# An antibody Fv against an XRE family transcriptional regulator

The binder covers a patch of helices and loops on an XRE family transcriptional regulator from Eubacteriales. The patch mixes leucines and valines with charged and polar side chains, and includes a loop that offers backbone groups for hydrogen bonding.

Target sequence: MIELGEKLKALRTENHLRQDQVARLVNVEKSSISMYETGMRQPSYTTLVRLADVFNVTTDYLLGRKNSSPLDLSGLTAAEAEMINQLVASMTDKNRKLEELKR

Starting heavy and light chains: VH: QVQLVQSGAEVKKPGSSVKVSCKASGGSVNINMVSWVRQAPGQGLEWMGGIIRLFGTTNYAQKFQGRVTITADESTSTAYMELSSLRSEDTAVYYCARGRFVFPSETDGLRTTIAIWGQGTTVTVSS VL: QSALTQPASVSASPGQSITISCTGTSSDVDLLAAISWYQQHPGKAPKLLIFDVDIRHSGVSHRFSGSKSGNTASLTISGLQAEDEADYYCASSINVGIMVFGTGTKVTVL

Co-folded model of the target and the binder:
């Protein structure tokens, strides 16, 4: 949750893009980008894919999954590491529910 | 650090084809926006074409239209450039480069720039 | 065809400032809208210095600055150092995903 938002803000800043510019590229409201970056809201799976495309990263990287670069969690508190796990679980569950609705 | 790693040098005969690969290293980076640029010995940089996955677009410089094919494989984070009907003047170093979006301060138009370059692949076409 | 023209070479002594011009061959103002500058040492890949006319890429020395006036963009290198000896290219994004490179300038440090 917080890890995704921090990655999105870092990637946006590295690319010298404002929140409204990222919003235009992925076709969402500027307030949605702000909410993703602060962890107040999670992007849809479609929006996550477009964000990855904007920044030339994999969705696995954004989600902190195994196929991304090795993530050194040793600098995180136990609470911070647990928040990352909860984000992955939440997004995995959201994706599963979306697949069920397509059927 | 993000690196683009290109396939090795090639020696080709006129009339054949070459396919150069460009892989984003580290697994965290993908090639969703890539350009191909070549440089003949002692000459300047020449843009050949590029792909932007966000828009589903592939663009080619007019000089290479019909001879160049640019593709990307998301599952392997690898882009490819294939140049066919090779001639001696196609002898060059071929670069892949990762772009990023730019919103120019003077206009509302969306643009791109090249931020990260691969190491280059020497292709020699000997007659 | 519209192209970006640069001087073939520029030279100066260490500590001096130089300016490399990049001029559109027509009065196409859009050709200079998103000018970027690249440095290339012999045998090496190019490296981004400046984008969107005057924004330095991360880690680039403040000795490099960009500007634009009319149909001409400029790269200025102040306090010239030996490692600045390289080829320099301007480039423009005509449309999203379409690029044009300038003719290139060889900088020699005397």
């Amino acid at each position: 949750m917080i890890e995704l938002g921090e990655k999105l803000k870092a990637l946006r800043t590295e690319n010298h893009l404002r929140q409204d510019q990222v919003a235009r590229l992925v076709n969402v409201e500027k307030s949605s980008i702000s909410m993703y970056e602060t962890g107040m809201r999670q992007p849809s799976y479609t929006t996550l894919v477009r964000l990855a495309d904007v920044f030339n990263v994999t969705t696995d990287y954004l989600l902190g999954r195994k196929n991304s670069s090795p993530l050194d969690l040793s600098g995180l508190t136990a609470a911070e590491a647990e928040m990352i796990n909860q984000l992955v679980a939440s997004m995995t569950d959201k994706n599963r529910k979306l697949e069920e609705l397509k059927r | 650090q993000v690196q683009l790693v290109q396939s090795g040098a090639e020696v080709k005969k006129p009339g054949s084809s070459v396919k150069v690969s460009c892989k984003a290293s580290g697994g965290s980076v993908n090639i969703n926006m890539v350009s191909w640029v070549r440089q003949a010995p002692g000459q300047g940089l020449e843009w050949m074409g590029g792909i932007i996955r966000l828009f589903g677009t592939t663009n080619y410089a007019q000089k290479f239209q019909g001879r160049v094919t640019i593709t990307a494989d998301e599952s392997t984070s690898t882009a490819y450039m294939e140049l066919s009907s090779l001639r001696s003047e196609d002898t060059a170093v071929y670069y892949c480069a990762r772009g990023r979006f730019v919103f120019p301060s003077e206009t509302d138009g969306l643009r791109t720039t090249i931020a990260i370059w691969g190491q280059g692949t020497t292709v020699t076409v000997s007659s | 065809q519209s192209a970006l023209t640069q001087p073939a070479s520029v030279s100066a002594s260490p500590g001096q400032s130089i300016t490399i011009s990049c001029t559109g061959t027509s009065s196409d103002v859009d050709l200079l809208a998103a000018i970027s500058w690249y440095q290339q040492h012999p045998g090496k890949a190019p490296k981004l210095l400046i984008f969107d006319v005057d924004i330095r890429h991360s880690g680039v020395s403040h000795r490099f600055s960009g500007s634009k006036s009319g149909n001409t963009a400029s790269l200025t290198i102040s306090g010239l150092q030996a490692e600045d000896e390289a080829d320099y290219y301007c480039a423009s994004s005509i449309n999203v995903g379409i690029m044009v490179f300038g003719t290139g300038t060889k900088v020699t440090v005397l």

All structures and outcomes here come from computer prediction, not measurement, and real binding may differ. Residues are numbered sequentially along each chain, not by an antibody scheme. Each step modifies the incumbent, the best design so far, and is compared with it.

## Heavy p.Gly26His and p.Phe103Tyr

Does this variant improve predicted binding? No, it is about level. Heavy Tyr103, in CDR-H3, lies against target Leu17, Gln21, Arg24 and Leu25 just as phenylalanine does, so the site seems to tolerate a hydroxyl. Heavy position 26 makes no lasting contact either way. The starting design remains the incumbent.

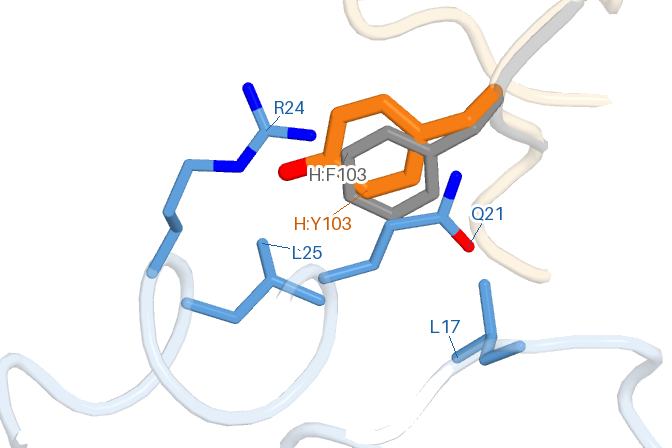
Heavy p.Phe103Tyr beside target Leu17, Gln21, Arg24 and Leu25, with the old side chain gray, the new one orange and target residues blue. In every panel, a dashed line is a polar contact in that particular model; the text counts only contacts that most of the models share.

## Heavy p.Asn30Ser and p.Ile31Leu

Do these swaps hurt or help predicted binding? Neither, and they are dropped. In CDR-H1, heavy Ser30 keeps the backbone-to-backbone hydrogen bond with target Asn56, which needs no particular side chain, and still rests on target Val57. Heavy Leu31 only grazes target Asn56.

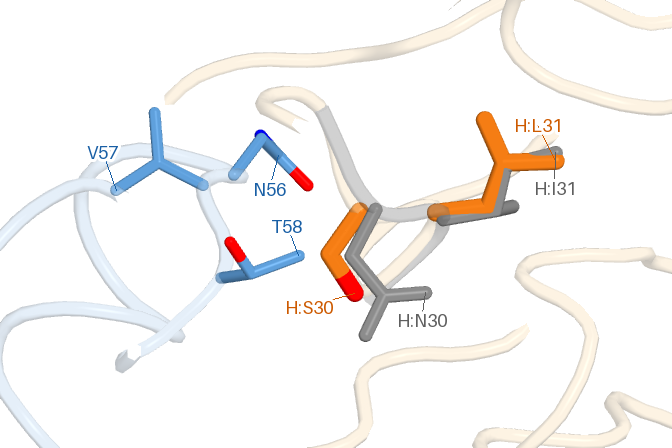
Heavy p.Asn30Ser and p.Ile31Leu near target Asn56, Val57 and Thr58.

## Heavy p.Val29Ser and p.Leu110Val

Is it fair to say this variant outperforms the incumbent in the model? Yes, and both swaps carry forward. Heavy position 29 has only glancing contacts before and after, and the shorter heavy Val110 loosens its contact with target Leu25. Heavy Asp108 gains a backbone hydrogen bond to target Arg24, which may help, but the swapped residues' own contacts do not explain the gain.

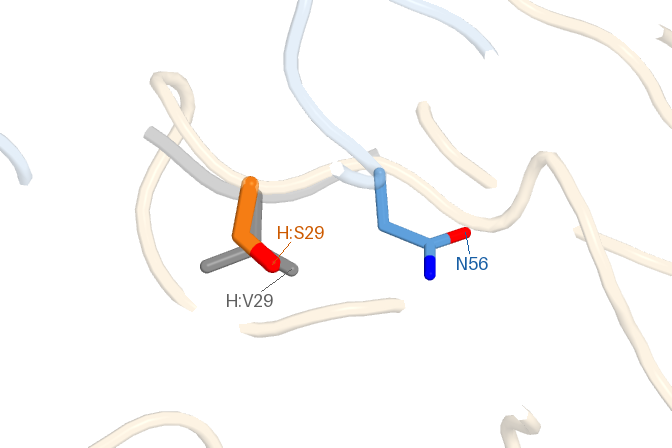
Heavy p.Val29Ser near target Asn56.

## Heavy p.Gly27Ser, p.Phe101Trp and p.Phe103Met

Does this trio improve predicted binding? No, it is a regression and is discarded. Heavy Ser27 reaches target Asn67, and heavy Trp101 adds contact with target Leu17 and a hydrogen bond to the backbone of target Val54. However, heavy Met103 gives up target Leu17 and Arg24, and hydrogen bonds from heavy Asn32, Gly99 and Asp108 disappear. A flexible chain may cover this surface less well than a flat ring, though no swap is tested alone.

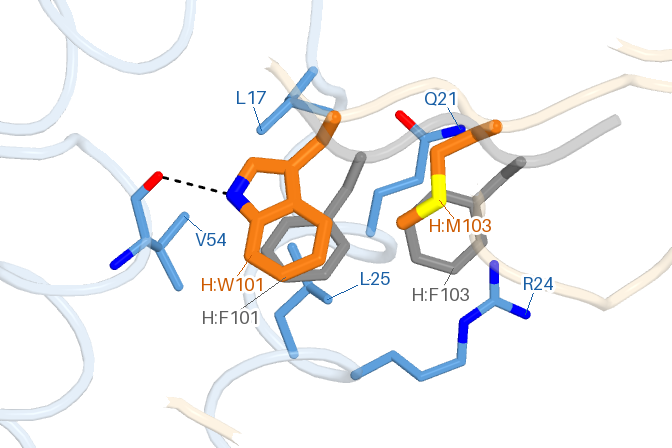
Heavy p.Phe103Met and p.Phe101Trp beside target Leu17, Gln21, Arg24, Leu25 and Val54.

## Heavy p.Met33Asn, p.Ile52Val and p.Gly99Leu

Are these swaps expected to hurt or help binding? They help greatly, and all three join the incumbent. Heavy Met33 offers only a backbone hydrogen bond to target Asn56. Asparagine keeps it, adds another to that residue and bonds to the backbone of target Asp53. Heavy Leu99 retains glycine's backbone bond to target Asn56, while heavy position 52 has no stable contact. A short amide suits this polar site and plausibly drives the gain, but its share cannot be separated.

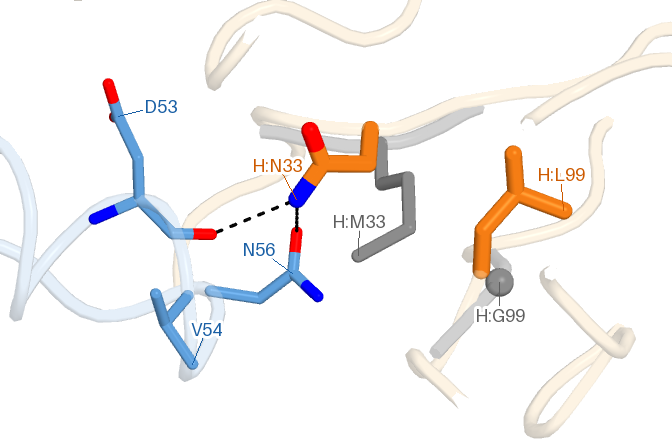
Heavy p.Met33Asn and p.Gly99Leu beside target Asp53, Val54 and Asn56.

## Heavy p.Asn30Gly and p.Val110Pro

Does this variant outperform the incumbent in predicted binding? It does, and takes its place. Heavy Gly30 sheds contact with target Val57 and Thr58 but keeps its backbone bond to target Asn56, and heavy Asn32 gains bonds to the backbones of target Ala52 and Val57. Heavy Pro110 sits against target Leu25, which valine only brushes. Glycine may let CDR-H1 settle, and proline may steady CDR-H3.

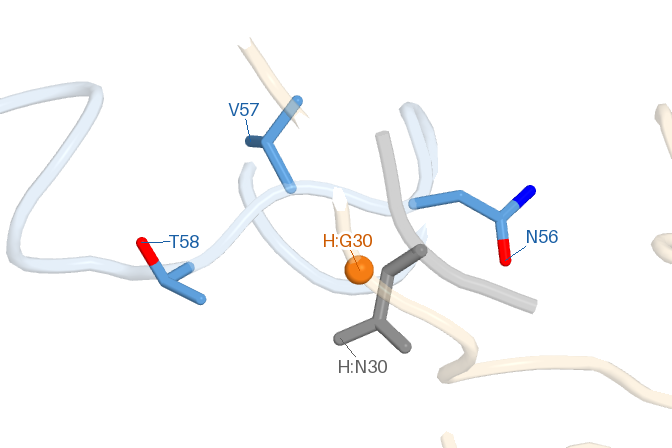
Heavy p.Asn30Gly beside target Asn56, Val57 and Thr58.

## Heavy p.Arg53Lys and p.Arg111Lys, light p.His57Glu

Is this variant a predicted improvement? No, it is neither better nor worse, so the incumbent stays. Heavy Lys53, in CDR-H2, preserves arginine's salt bridge with target Asp53, suggesting that either positive side chain serves. Heavy position 111 remains out of steady contact, and light Glu57 just skims target His16.

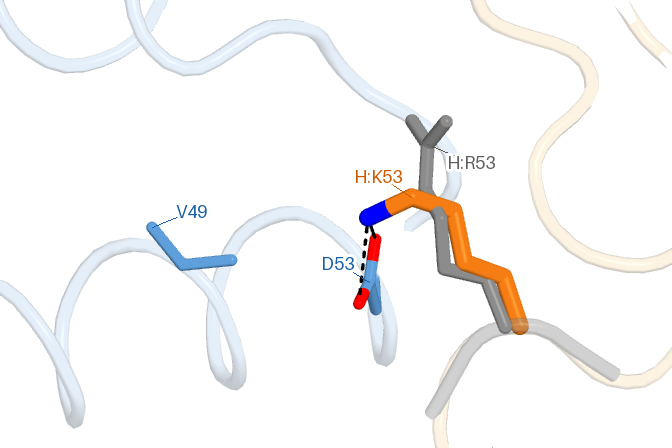
Heavy p.Arg53Lys with target Val49 and Asp53.

## Heavy p.Phe101Trp and p.Pro110Lys

Does this pair hurt or help in the model? It hurts and is rejected. Heavy Trp101 again adds target Leu17 and a bond to the backbone of target Val54, while heavy Lys110 still meets target Leu25. The contacts do not explain the decline. Both tryptophan variants fare worse, hinting that the larger ring fits poorly, although losing proline could also matter.

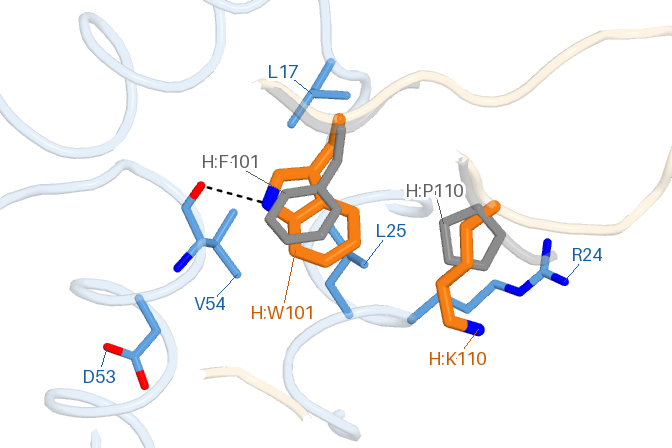
Heavy p.Phe101Trp and p.Pro110Lys near target Leu17, Arg24, Leu25, Asp53 and Val54.

## Heavy p.Arg53Lys and p.Gly56Asp, light p.Ile35Leu

Is this variant predicted to outperform the incumbent? No, it is on par and is set aside. Heavy Lys53 again pairs with target Asp53. Heavy position 56 and light position 35 have no persistent contact before or after, which probably explains their tolerance.

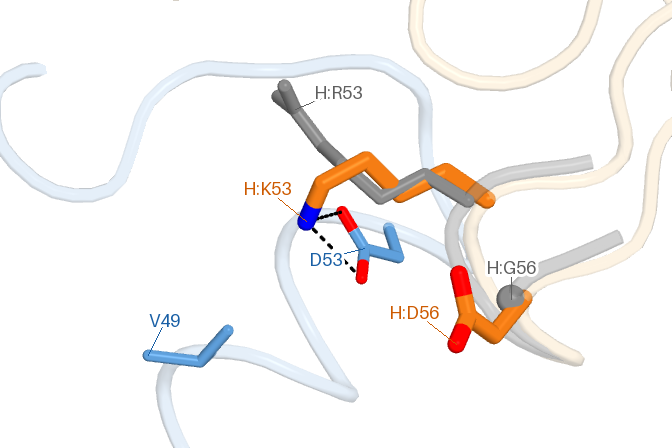
Heavy p.Arg53Lys and p.Gly56Asp, with target Val49 and Asp53.

## Heavy p.Phe55Tyr and p.Arg100Leu

Do these swaps improve predicted binding? No, they bring a large regression and are dropped. In the incumbent, heavy Phe55 grazes target Leu25, and heavy Arg100 grazes target Glu14, Asn15 and His16. The variant cannot be placed reliably, so its contacts are unknown. Losing a positive charge near target Glu14 is one possible cause, and the added hydroxyl is another.

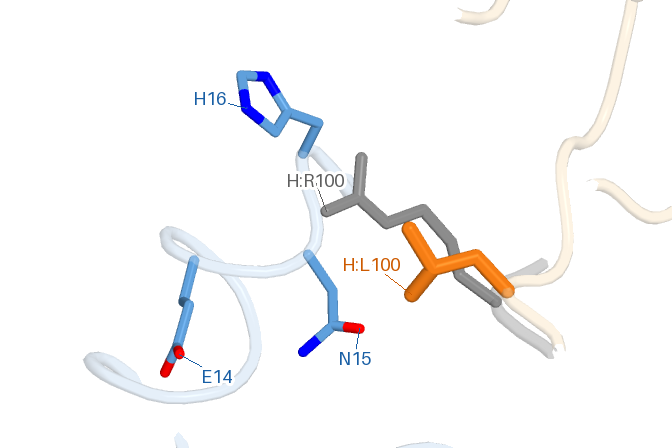
Heavy p.Arg100Leu, laid onto the earlier design's pose, near target Glu14, Asn15 and His16.

## Heavy p.Ser28Ala, p.Arg98His and p.Gly109Asn

Is this trio expected to hurt or help? It hurts, and the incumbent stands. Heavy Ala28 keeps target Tyr61 and adds contact with target Val57 and a backbone bond with target Thr58. Heavy position 109 still only skims target Arg24. Heavy His98 loses arginine's hydrogen bond to the backbone of target Asn56, perhaps for lack of reach, and this may outweigh the additions.

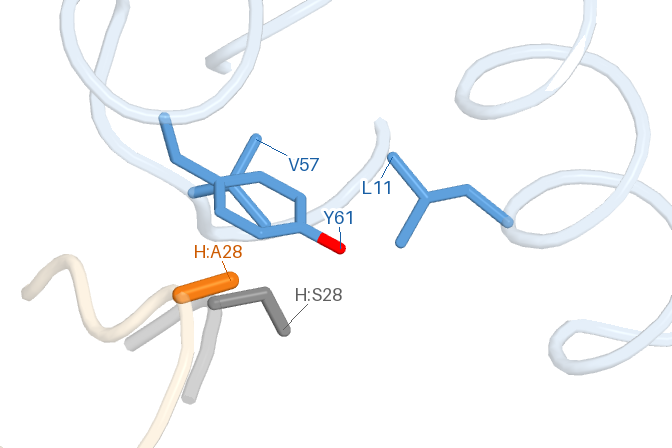
Heavy p.Ser28Ala near target Leu11, Val57 and Tyr61.

## Light p.Asp54Ser and p.Ile55Thr

Does this variant beat the incumbent in the prediction? No, they are about equal, and neither swap is kept. In CDR-L2, light position 54 has no stable contact, and light Thr55 loses only isoleucine's faint touch on target His16. This loop appears peripheral.

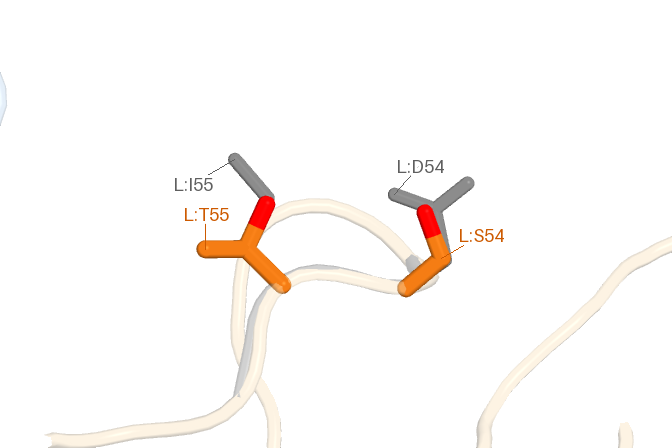
Light p.Ile55Thr and p.Asp54Ser, with no target residue close enough to draw.

## Heavy p.Arg53Lys, light p.Ala34Ser

Does this pair improve modelled binding? No, it makes little difference and is left behind. The salt bridge to target Asp53 persists, and light position 34 stays out of steady contact. Heavy Asn32 loses its bond to the backbone of target Ala52, as in the other level results since step 6, so that bond seems dispensable.

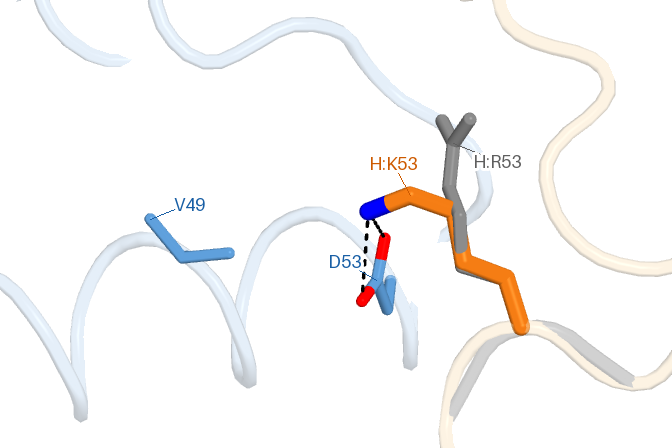
Heavy p.Arg53Lys near target Val49 and Asp53.

## Heavy p.Gly30Ala, p.Arg100Met and p.Pro110Val

Do these swaps hurt or help predicted binding? They hurt badly and are discarded. Heavy Ala30 keeps the backbone bond to target Asn56 and adds contact with target Val57, while heavy Val110 slackens against target Leu25. Heavy Met100 brushes only target Asn15, no longer Glu14 or His16. Both variants lacking heavy Arg100 fall sharply, so its charge may matter more than its light contacts suggest, though this one also replaces both residues gained in step 6.

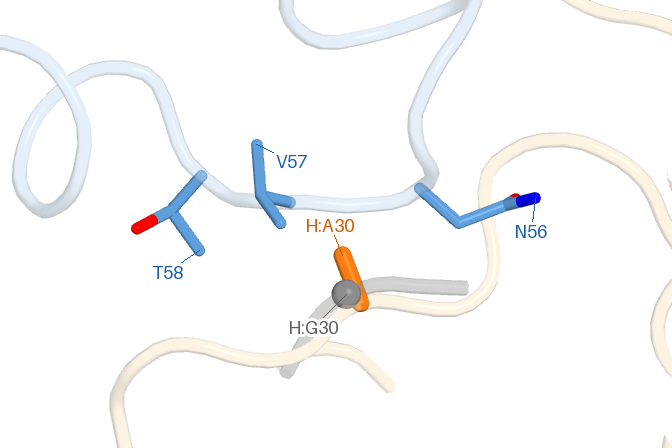
Heavy p.Gly30Ala beside target Asn56, Val57 and Thr58.

## Heavy p.Arg53Lys, light p.Ile55Thr

Is it fair to expect this variant to outperform the incumbent? No, it is on par, and the incumbent holds. Heavy Lys53 maintains the salt bridge to target Asp53, and light Thr55 grazes target His16 as isoleucine does. Charge again seems to count more than shape at heavy position 53.

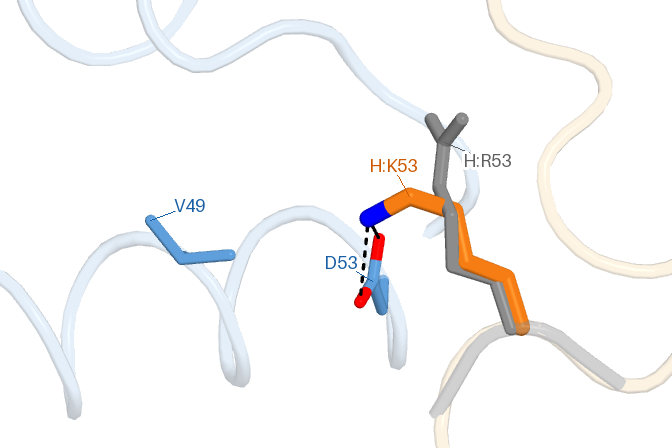
Heavy p.Arg53Lys alongside target Val49 and Asp53.

## Heavy p.Asn32Thr and p.Asn33Gln

Does this pair improve predicted binding? No, it is a regression and is not kept. Heavy Thr32 still bonds to target Asp53 and Asn56 but loses the backbones of target Ala52 and Val57. The longer heavy Gln33 gives up one of two bonds to target Asn56. Polarity alone seems insufficient here, since the network probably depends on asparagine's length and shape.

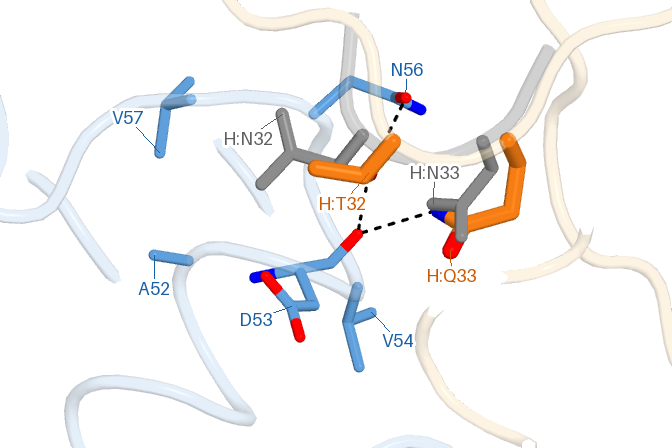
Heavy p.Asn32Thr and p.Asn33Gln beside target Ala52, Asp53, Val54, Asn56 and Val57.

## Heavy p.Ser28Lys, p.Ile31Tyr and p.Phe101Tyr

Does this trio hurt or help computed binding? It hurts, so the incumbent remains. Heavy Lys28 gains a salt bridge with target Glu14 and contacts with target Val57 and Thr58. Heavy Tyr101 keeps target Leu25 and Val54, and heavy Tyr31 loses isoleucine's slight touch on target Asn56. Meanwhile, heavy Asn33 loses bonds to target Asp53 and Asn56, suggesting that gains at the edge do not repay a disturbed center.

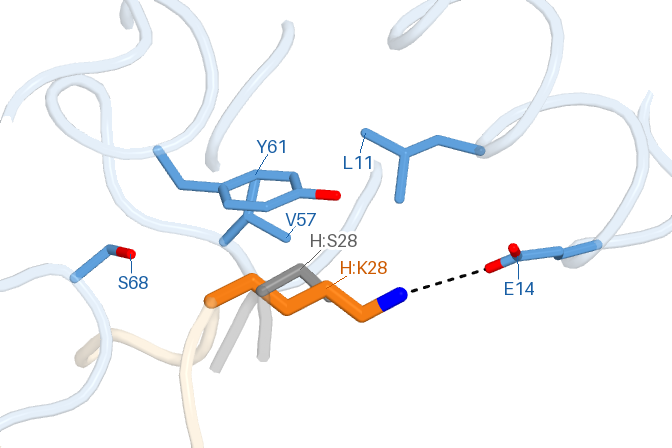
Heavy p.Ser28Lys near target Leu11, Glu14, Val57, Tyr61 and Ser68.

## The resulting design

The best design is the one from step 6, with a confidently modelled interface and far better predicted binding than the start. It carries heavy p.Val29Ser, p.Asn30Gly, p.Met33Asn, p.Ile52Val, p.Gly99Leu and p.Leu110Pro.

Final sequences: VH: QVQLVQSGAEVKKPGSSVKVSCKASGGSSGINNVSWVRQAPGQGLEWMGGIVRLFGTTNYAQKFQGRVTITADESTSTAYMELSSLRSEDTAVYYCARLRFVFPSETDGPRTTIAIWGQGTTVTVSS VL: QSALTQPASVSASPGQSITISCTGTSSDVDLLAAISWYQQHPGKAPKLLIFDVDIRHSGVSHRFSGSKSGNTASLTISGLQAEDEADYYCASSINVGIMVFGTGTKVTVL

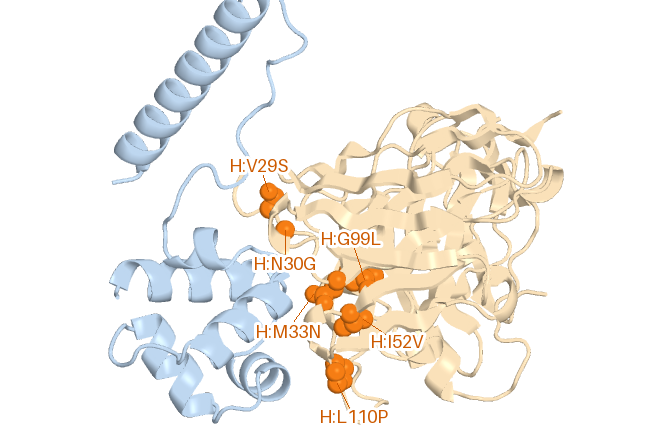
The whole final complex, with the target pale blue, the binder pale orange and side chains that differ from the start as orange spheres.

## What does this target want from a binder?

The predictions favor a hydrogen-bond network around target Asn56 and Asp53, built from heavy Asn32, Asn33 and Arg98 and the backbones of heavy Gly30 and Leu99. Target Asp53 also suits a positive partner at heavy position 53, either arginine or lysine.

Around target Leu25, they favor nonpolar cover from heavy Leu54, Phe101 and Pro110, with phenylalanine or tyrosine at heavy position 103. At the margins, heavy Ser28 meets target Tyr61 and light Phe51 meets target His16. The light-chain swaps tried make little predicted difference.

Although the evidence comes from combined swaps, the predictions argue against replacing heavy Arg100 with a nonpolar residue, enlarging heavy Phe101, or adding peripheral contacts at the expense of the bonds around target Asn56.